User: What surface does this nanobody cover on its target, a DUF6881 domain-containing protein from Pseudomonadota?

Target: MEYIDVEWLHQDSNEPVRLVSELDHRRYEIRKLEFFSGGKVGFASQDRNSPGTELGNAEVPSLTEINESLEFNGISISSQTFEILWAAHAVPAA

Starting nanobody: QVQLVESGGGLVQAGGSLRLSCAASGSTSIITYMGWYRQAPGKQRELVAAINLVNSLTYADSVKGRFTLSRDNAKNTVYLQMNSLKPEDTAVYYCNVRSSENYWGQGTQVTVSS

Predicted starting complex, target first:
């Protein structure tokens, strides 16, 4: 498993500004969080999603490729960091 | 000098399906965003579905659950599978591709008859 945290620089309030992903060995998403500028957080996994967030159906490029664009700033994170974020945000809306 | 090849539009009965495709070629910069917008007569162009470089998928509320966007990275191509089509989906559909610049396709007509 690989875990990445990617900032996305844009001005569209309907798109996430940060994506945190758990990737399998083929770089397909297993779980992800999408953070929006208004503070909303979407989540997705194989068995449950928040409204408006779902797992992608394409391979996620390497961090080297992602960081070639000035729009993105991606880093590797630990599984422990991912699990803290997942536990905090992958919850049903109140 | 990105070139976009759009296909898959046409006339279909309500409840039917269509699959749009858009292939991008000639980009010297990495493609960071691909998707579809639509414009009906007298309306503003609106987002239908898009995917970014890191698989953020976004759908308009009016198409969620009926339309599916997918991407083939090797071909720089996006596909829009449109199921359960409604007359309200009638519009010209435009491919949008972003890299160093913002590129638009010529548009393909989708007409859904009642």
């Amino acid at each position: 498993m690989e875990y990445i945290d990617v900032e996305w620089l844009h001005q569209d309030s309907n798109e996430p500004v940060r994506l945190v992903s758990e990737l399998d060995h083929r770089r397909y998403e297993i779980r992800k969080l999408e953070f929006f500028s208004g503070g909303k957080v979407g989540f997705a996994s194989q068995d449950r999603n928040s409204p408006g967030t779902e797992l992608g159906n394409a391979e996620v490029p390497s961090l080297t490729e992602i960081n070639e664009s000035l729009e993105f700033n991606g880093i590797s994170i630990s599984s422990q960091t991912f699990e803290i974020l997942w536990a905090a945000h992958a919850v049903p809306a109140a | 000098q990105v070139q976009l090849v759009e296909s898959g539009g046409g006339l279909v009965q309500a409840g039917g399906s269509l699959r749009l495709s858009c292939a991008a070629s000639g980009s010297t910069s990495i493609i960071t965003y691909m998707g579809w917008y639509r414009q009906a007569p007298g309306k503003q162009r609106e987002l239908v579905a898009a995917i970014n470089l890191v698989n953020s998928l976004t759908y308009a509320d009016s198409v969620k659950g009926r339309f599916t966007l997918s991407r083939d990275n090797a071909k720089n191509t996006v596909y829009l599978q449109m199921n359960s089509l409604k007359p309200e989906d009638t519009a010209v559909y435009y491919c949008n591709v972003r890299s160093s610049e913002n590129y638009w396709g010529q548009g393909t007509q989708v007409t859904v008859s009642s």

Advisor: Mainly through CDR1 and CDR2, it covers target strand residues W8, L19 and F72, helix residue I66, and several glutamates. Numbering is sequential along each chain, with no antibody scheme. All structures and binding effects here are computed, not measured.

User: Binder T32 in CDR1 hydrogen-bonds to target E71 and touches F72; S56 in CDR2 hydrogen-bonds to E34 and touches P16. Does T32->P + S56->A show enhanced predicted affinity?

Advisor: Yes, enhanced, making it the best design so far. Both hydrogen bonds go, but P32 still meets target E71, and A56 meets P16. Proline may stiffen the loop, though neither mutation is tested alone.

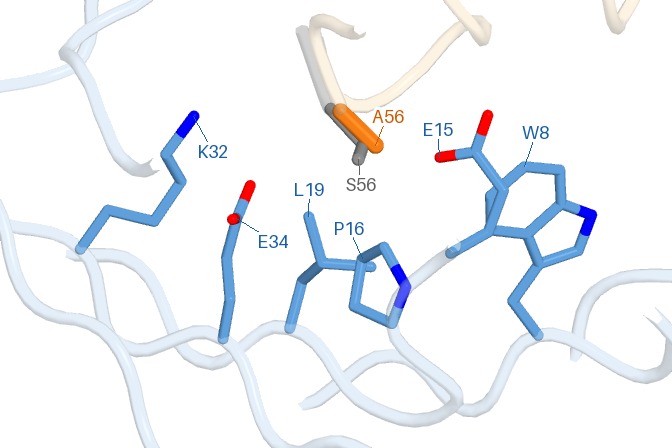
S56->A near target P16 and E34, with the old side chain gray, the new one orange and target residues blue. In every panel, a dashed line is a polar contact in that particular model; the text counts only contacts that most of the models share.

User: In CDR2, N55 makes backbone-involving hydrogen bonds with target K32 and A58, and L57 rests on E54. Predict the consequence of N55->V + L57->H for engagement.

Advisor: Probably much weaker engagement, so both are dropped. V55 touches target G56, A58 and V60 without those bonds, and H57 leaves E54 for G56. Branched valine may suit this loop poorly.

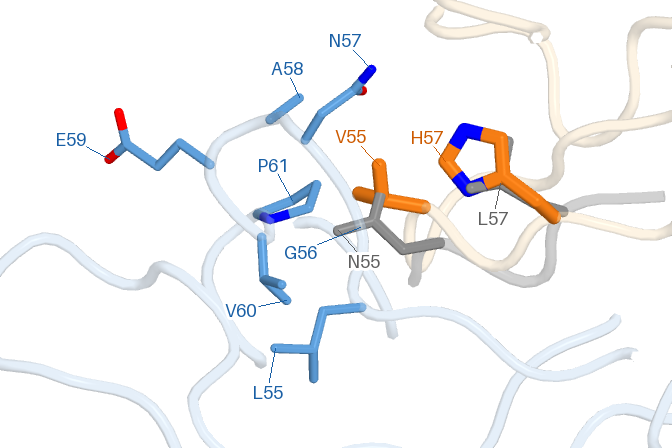
N55->V + L57->H near target G56, A58 and V60.

User: CDR1's I30 lies against target P61, and CDR3's R98 grazes W8. If the best design so far acquires I30->V + R98->S, which way would binding move?

Advisor: Sharply downward, most likely, so neither stays. V30 only brushes target P61 and E65, and S98 has no lasting contact. Losing a positive charge near this acidic surface may hurt.

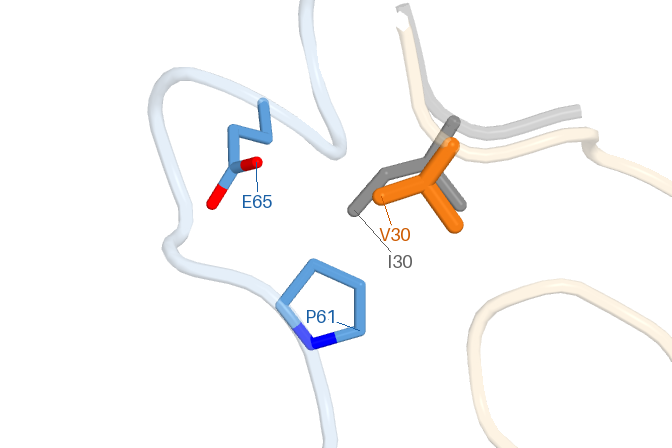
I30->V near target P61 and E65.

User: Besides its hydrogen bonds, N55 touches target E29 and G56; CDR3's S100 has no stable contact. Suppose N55->G + S100->G were introduced. What would happen to binding?

Advisor: It would likely improve, and both carry forward. G55 just grazes target G56, and G100 grazes E71. Elsewhere, binder R98 gains a salt bridge to target D12, and Y33 reaches E15. Glycine may allow a more comfortable backbone shape.

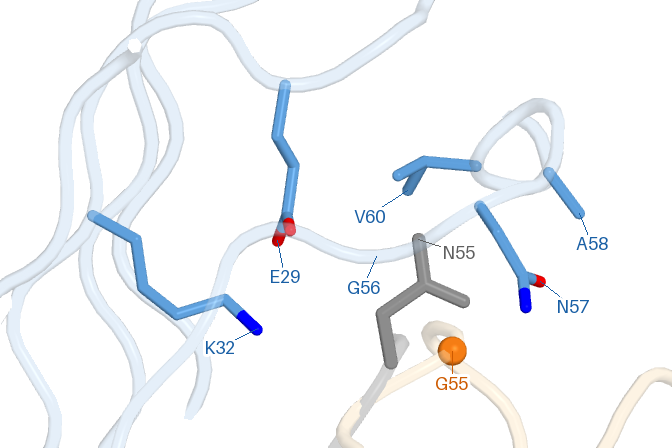
N55->G near target E29, K32 and G56.

User: CDR1's Y33 sits against target W8 and E15, and CDR2's L53 against I66 and F72. Is predicted affinity enhanced by Y33->F + L53->I?

Advisor: No, greatly diminished, and both are discarded. F33 and I53 keep the same partners, so the contacts leave this unexplained. The tyrosine hydroxyl or leucine's shape may matter.

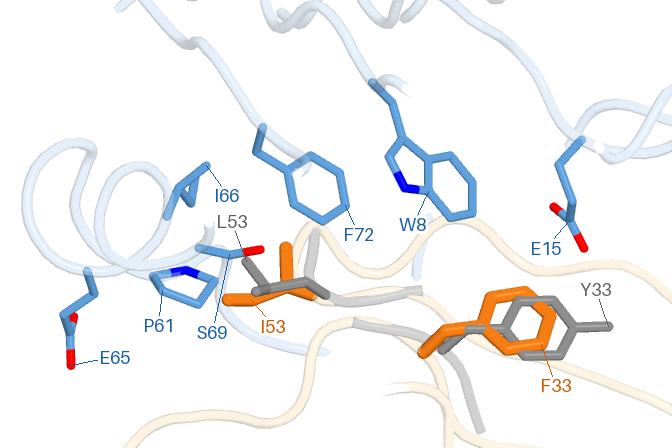
Y33->F + L53->I near target W8, E15, I66 and F72.

User: CDR2's Y59 leans on target E54, and CDR3's S99 skims E71. What do you predict for Y59->K + S99->R?

Advisor: Probably far weaker engagement, so the design stays unchanged. K59 forms a salt bridge with target E54, while R99 finds no steady partner. The charge pair may not repay the lost aromatic packing, or R99 may be responsible.

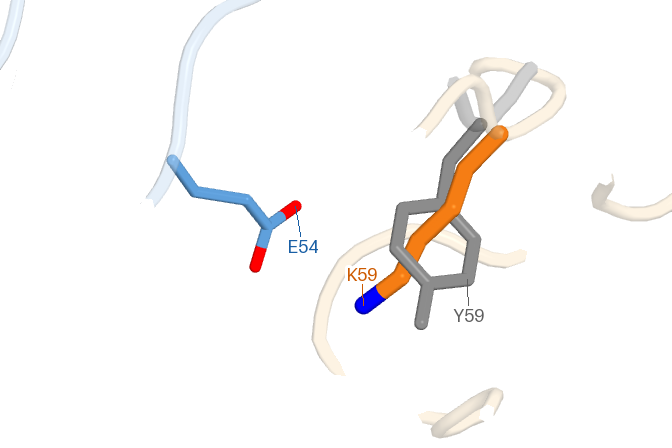
Y59->K beside target E54.

User: I30 touches target P61, and L53 covers I66 and F72. Where would I30->A + L53->R move binding?

Advisor: Steeply downward, most likely, and neither is kept. A30 loses contact. R53 still touches target I66 and F72, forms a salt bridge with E68 and hydrogen-bonds to the helix backbone, but binder P32, Y33 and N52 each lose a contact. Arginine may crowd a spot suited to leucine.

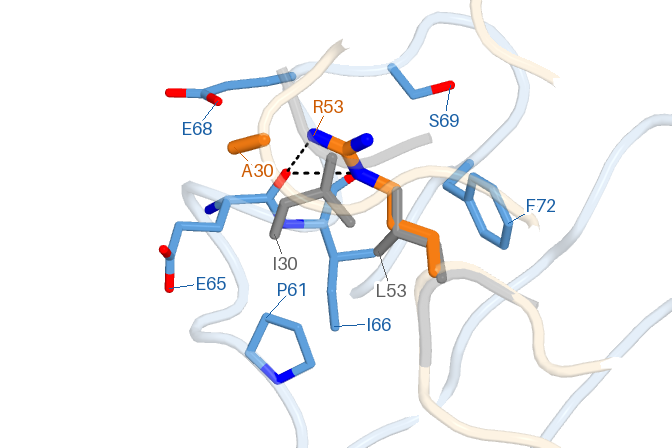
I30->A + L53->R near target P61, I66, E68 and F72.

User: In CDR2, N52 nestles against target W8 and F72, while A56 grazes L19, K32 and E34. Suppose this round introduces N52->R + A56->K?

Advisor: Binding would probably weaken greatly, so both are rejected. No reliable bound arrangement emerges, leaving the new contacts unknown. Two long, charged side chains may not fit here.

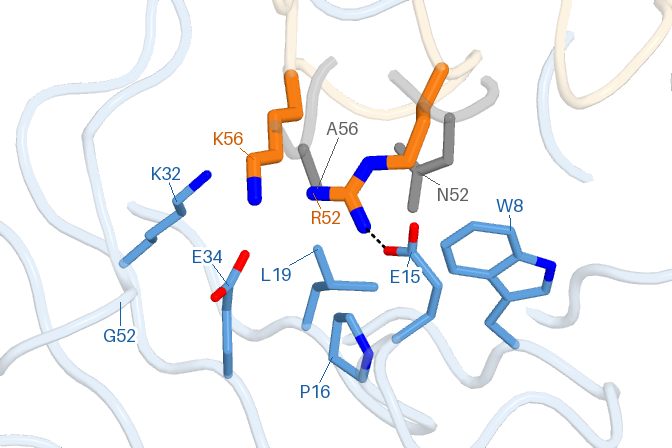
N52->R + A56->K near target W8, L19, K32 and E34.

User: I30 rests on target P61, and CDR2's T58 hydrogen-bonds to E15. Does I30->P + T58->R enhance predicted affinity?

Advisor: Yes, and this becomes the best design so far. P30 meets target E68, while R58 packs against E15 and forms salt bridges with E15 and E34. Arginine plausibly suits that acidic pair, though proline may share the credit.

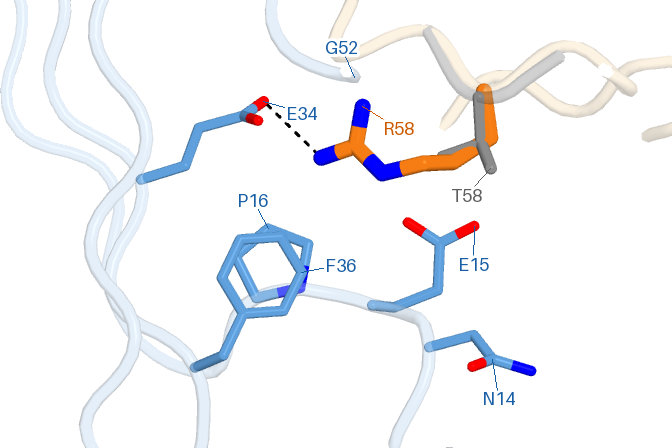
T58->R near target E15 and E34.

User: N52 contacts target W8 and F72, and G55 skims G56. Predict the effect of N52->R + G55->N.

Advisor: Probably much weaker engagement; neither is retained. The complex cannot be placed with confidence. Both rounds containing R52 end this way, suggesting arginine fits poorly beside the target's aromatics, although restoring N55 may also cost something.

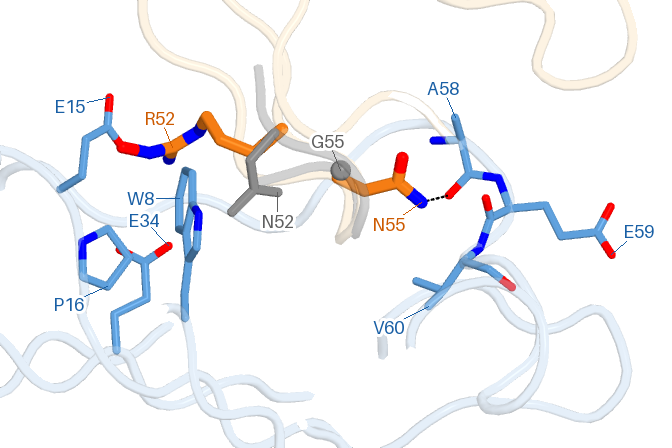
N52->R + G55->N near target W8, E15 and A58.

User: P30 touches target E68, and R98 pairs with D12. With P30->Y + R98->E, which direction would binding take?

Advisor: Downward, most likely, so both are left behind. Y30 packs against target P61 and E65, hydrogen-bonding to the latter. E98 loses the salt bridge and sits near target E71, where like charges probably repel.

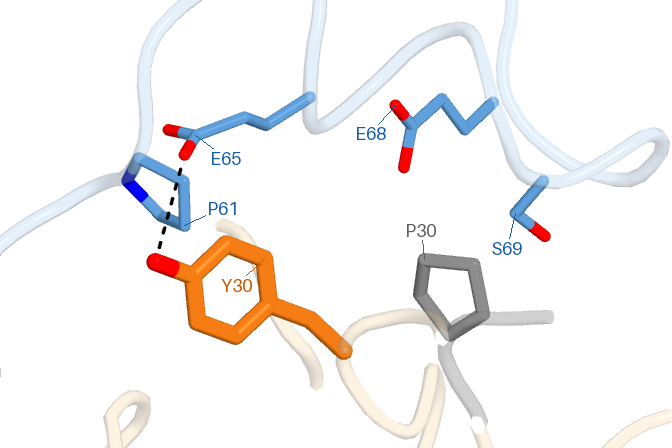
P30->Y near target P61, E65 and E68.

User: CDR2's V54 contacts target L19, I66 and F72, and L57 contacts E54. What would V54->F + L57->I do to binding?

Advisor: It would probably weaken markedly, and neither stays. F54 trades target I66 for V60, I57 leaves E54, and binder Y33 loses target W8. The larger ring may push neighbouring residues out of place.

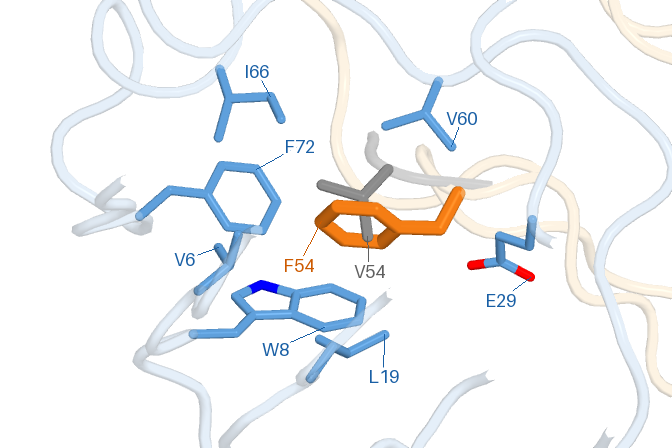
V54->F near target L19, V60, I66 and F72.

User: Y33 lies on target W8 and E15, and L57 on E54. Does Y33->P + L57->N show enhanced predicted affinity?

Advisor: No, sharply diminished, so both are dropped. There is no trustworthy model of the complex to inspect. Removing an aromatic ring and a leucine presumably sacrifices packing, and proline could distort the backbone.

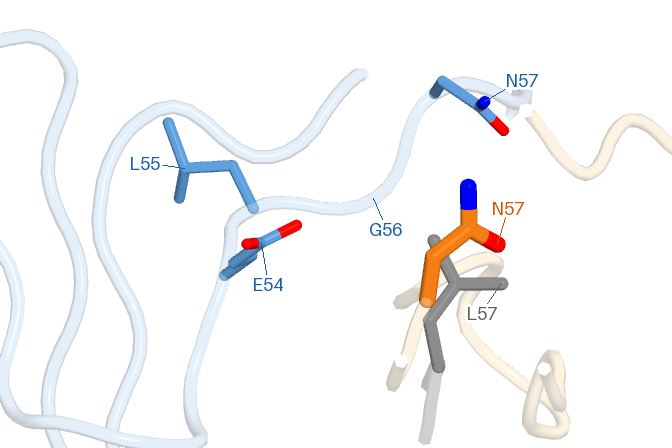
L57->N near target E54 and G56.

User: P32 touches target E71, which S99 only brushes. What is the predicted consequence of P32->T + S99->R?

Advisor: Probably far weaker engagement, leaving the design as it is. T32 regains its hydrogen bond to target E71 and contact with F72, but R99 again lacks a partner, and binder R98 loses target D12. Arginine at 99 may disturb CDR3.

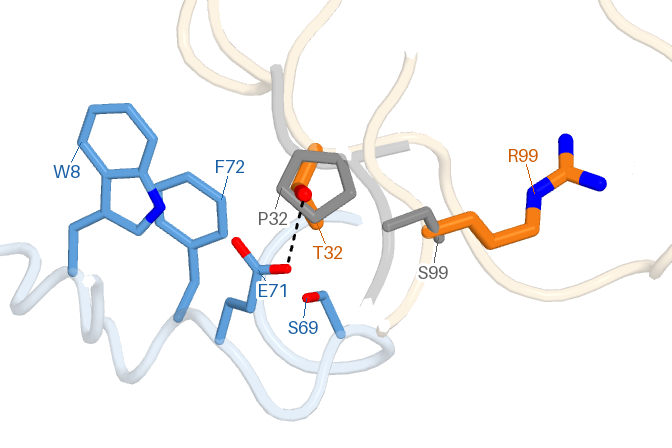
P32->T + S99->R near target E71 and F72.

User: P32 meets target E71, and L53 meets I66 and F72. Which way would P32->R + L53->E send binding?

Advisor: Far downward, most likely; both are discarded. The binder's placement is too uncertain to assign contacts. Glutamate would put a negative charge on a hydrophobic patch flanked by acids, a plausible mismatch.

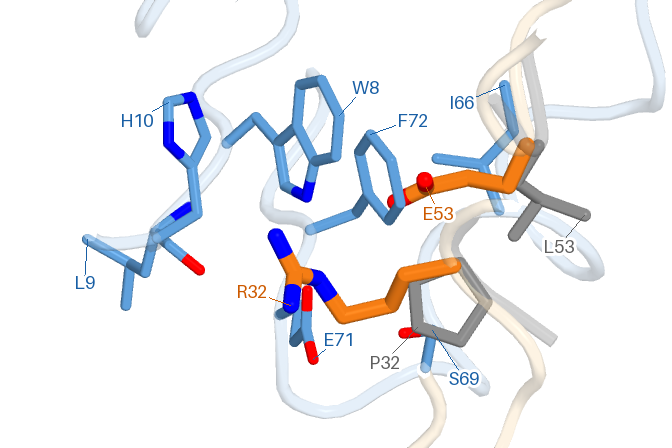
P32->R + L53->E, overlaid on the earlier design's pose, near target I66, E71 and F72.

User: CDR1's T28 has no persistent contact, and P32 rests on target E71. Suppose T28->D + P32->S were introduced?

Advisor: Binding would probably weaken, so neither is kept. D28 finds no partner, S32 hydrogen-bonds to target E71 and touches F72, and binder R98 switches from target D12 to E71. As with threonine, the hydrogen bond may be worth less than proline's rigidity.

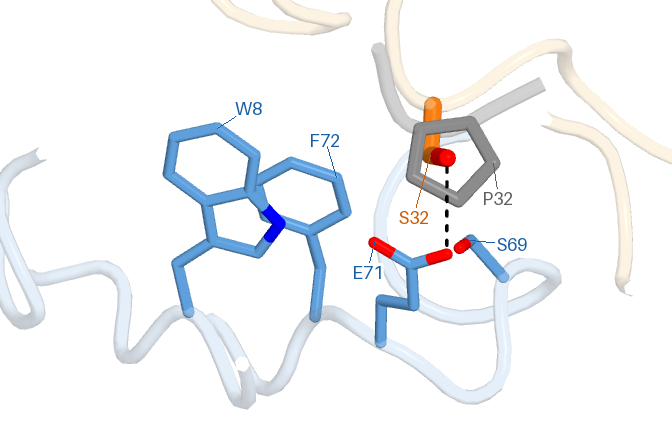
P32->S near target E71 and F72.

User: Which design is best overall, and what does this target want?

Advisor: The round nine design, carrying I30->P + T32->P + N55->G + S56->A + T58->R + S100->G, is predicted to bind far better than the start, with a confidently modelled interface.

Final nanobody: QVQLVESGGGLVQAGGSLRLSCAASGSTSPIPYMGWYRQAPGKQRELVAAINLVGALRYADSVKGRFTLSRDNAKNTVYLQMNSLKPEDTAVYYCNVRSGENYWGQGTQVTVSS

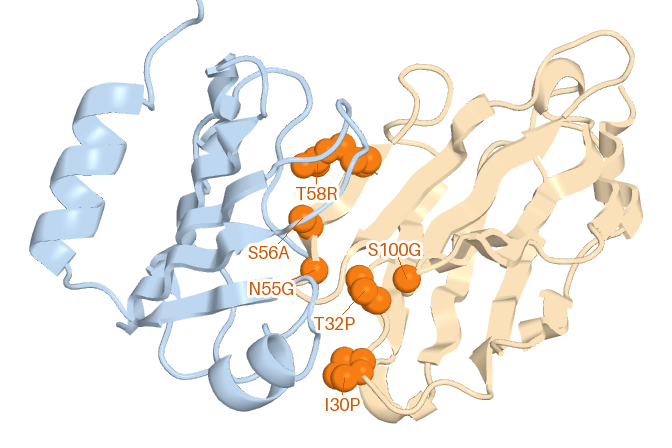
The final complex, with the target pale blue, the binder pale orange and side chains that differ from the start as orange spheres.

The predictions favor binder Y33 and N52 against target W8, and modest hydrophobic side chains, L53 and V54, against I66 and F72. Binder L57 and Y59 pack on target E54, while arginines at 58 and 98 pair with target E15, E34 and D12. Prolines at binder 30 and 32 and small residues at 55, 56 and 100 accompany the gains.

They disfavor charge at binder 52 or 53, a large ring at 54, losing R98, and arginine at 99. Extra hydrogen bonds or salt bridges do not ensure a predicted gain. Because mutations come in pairs, each single-position preference remains an inference.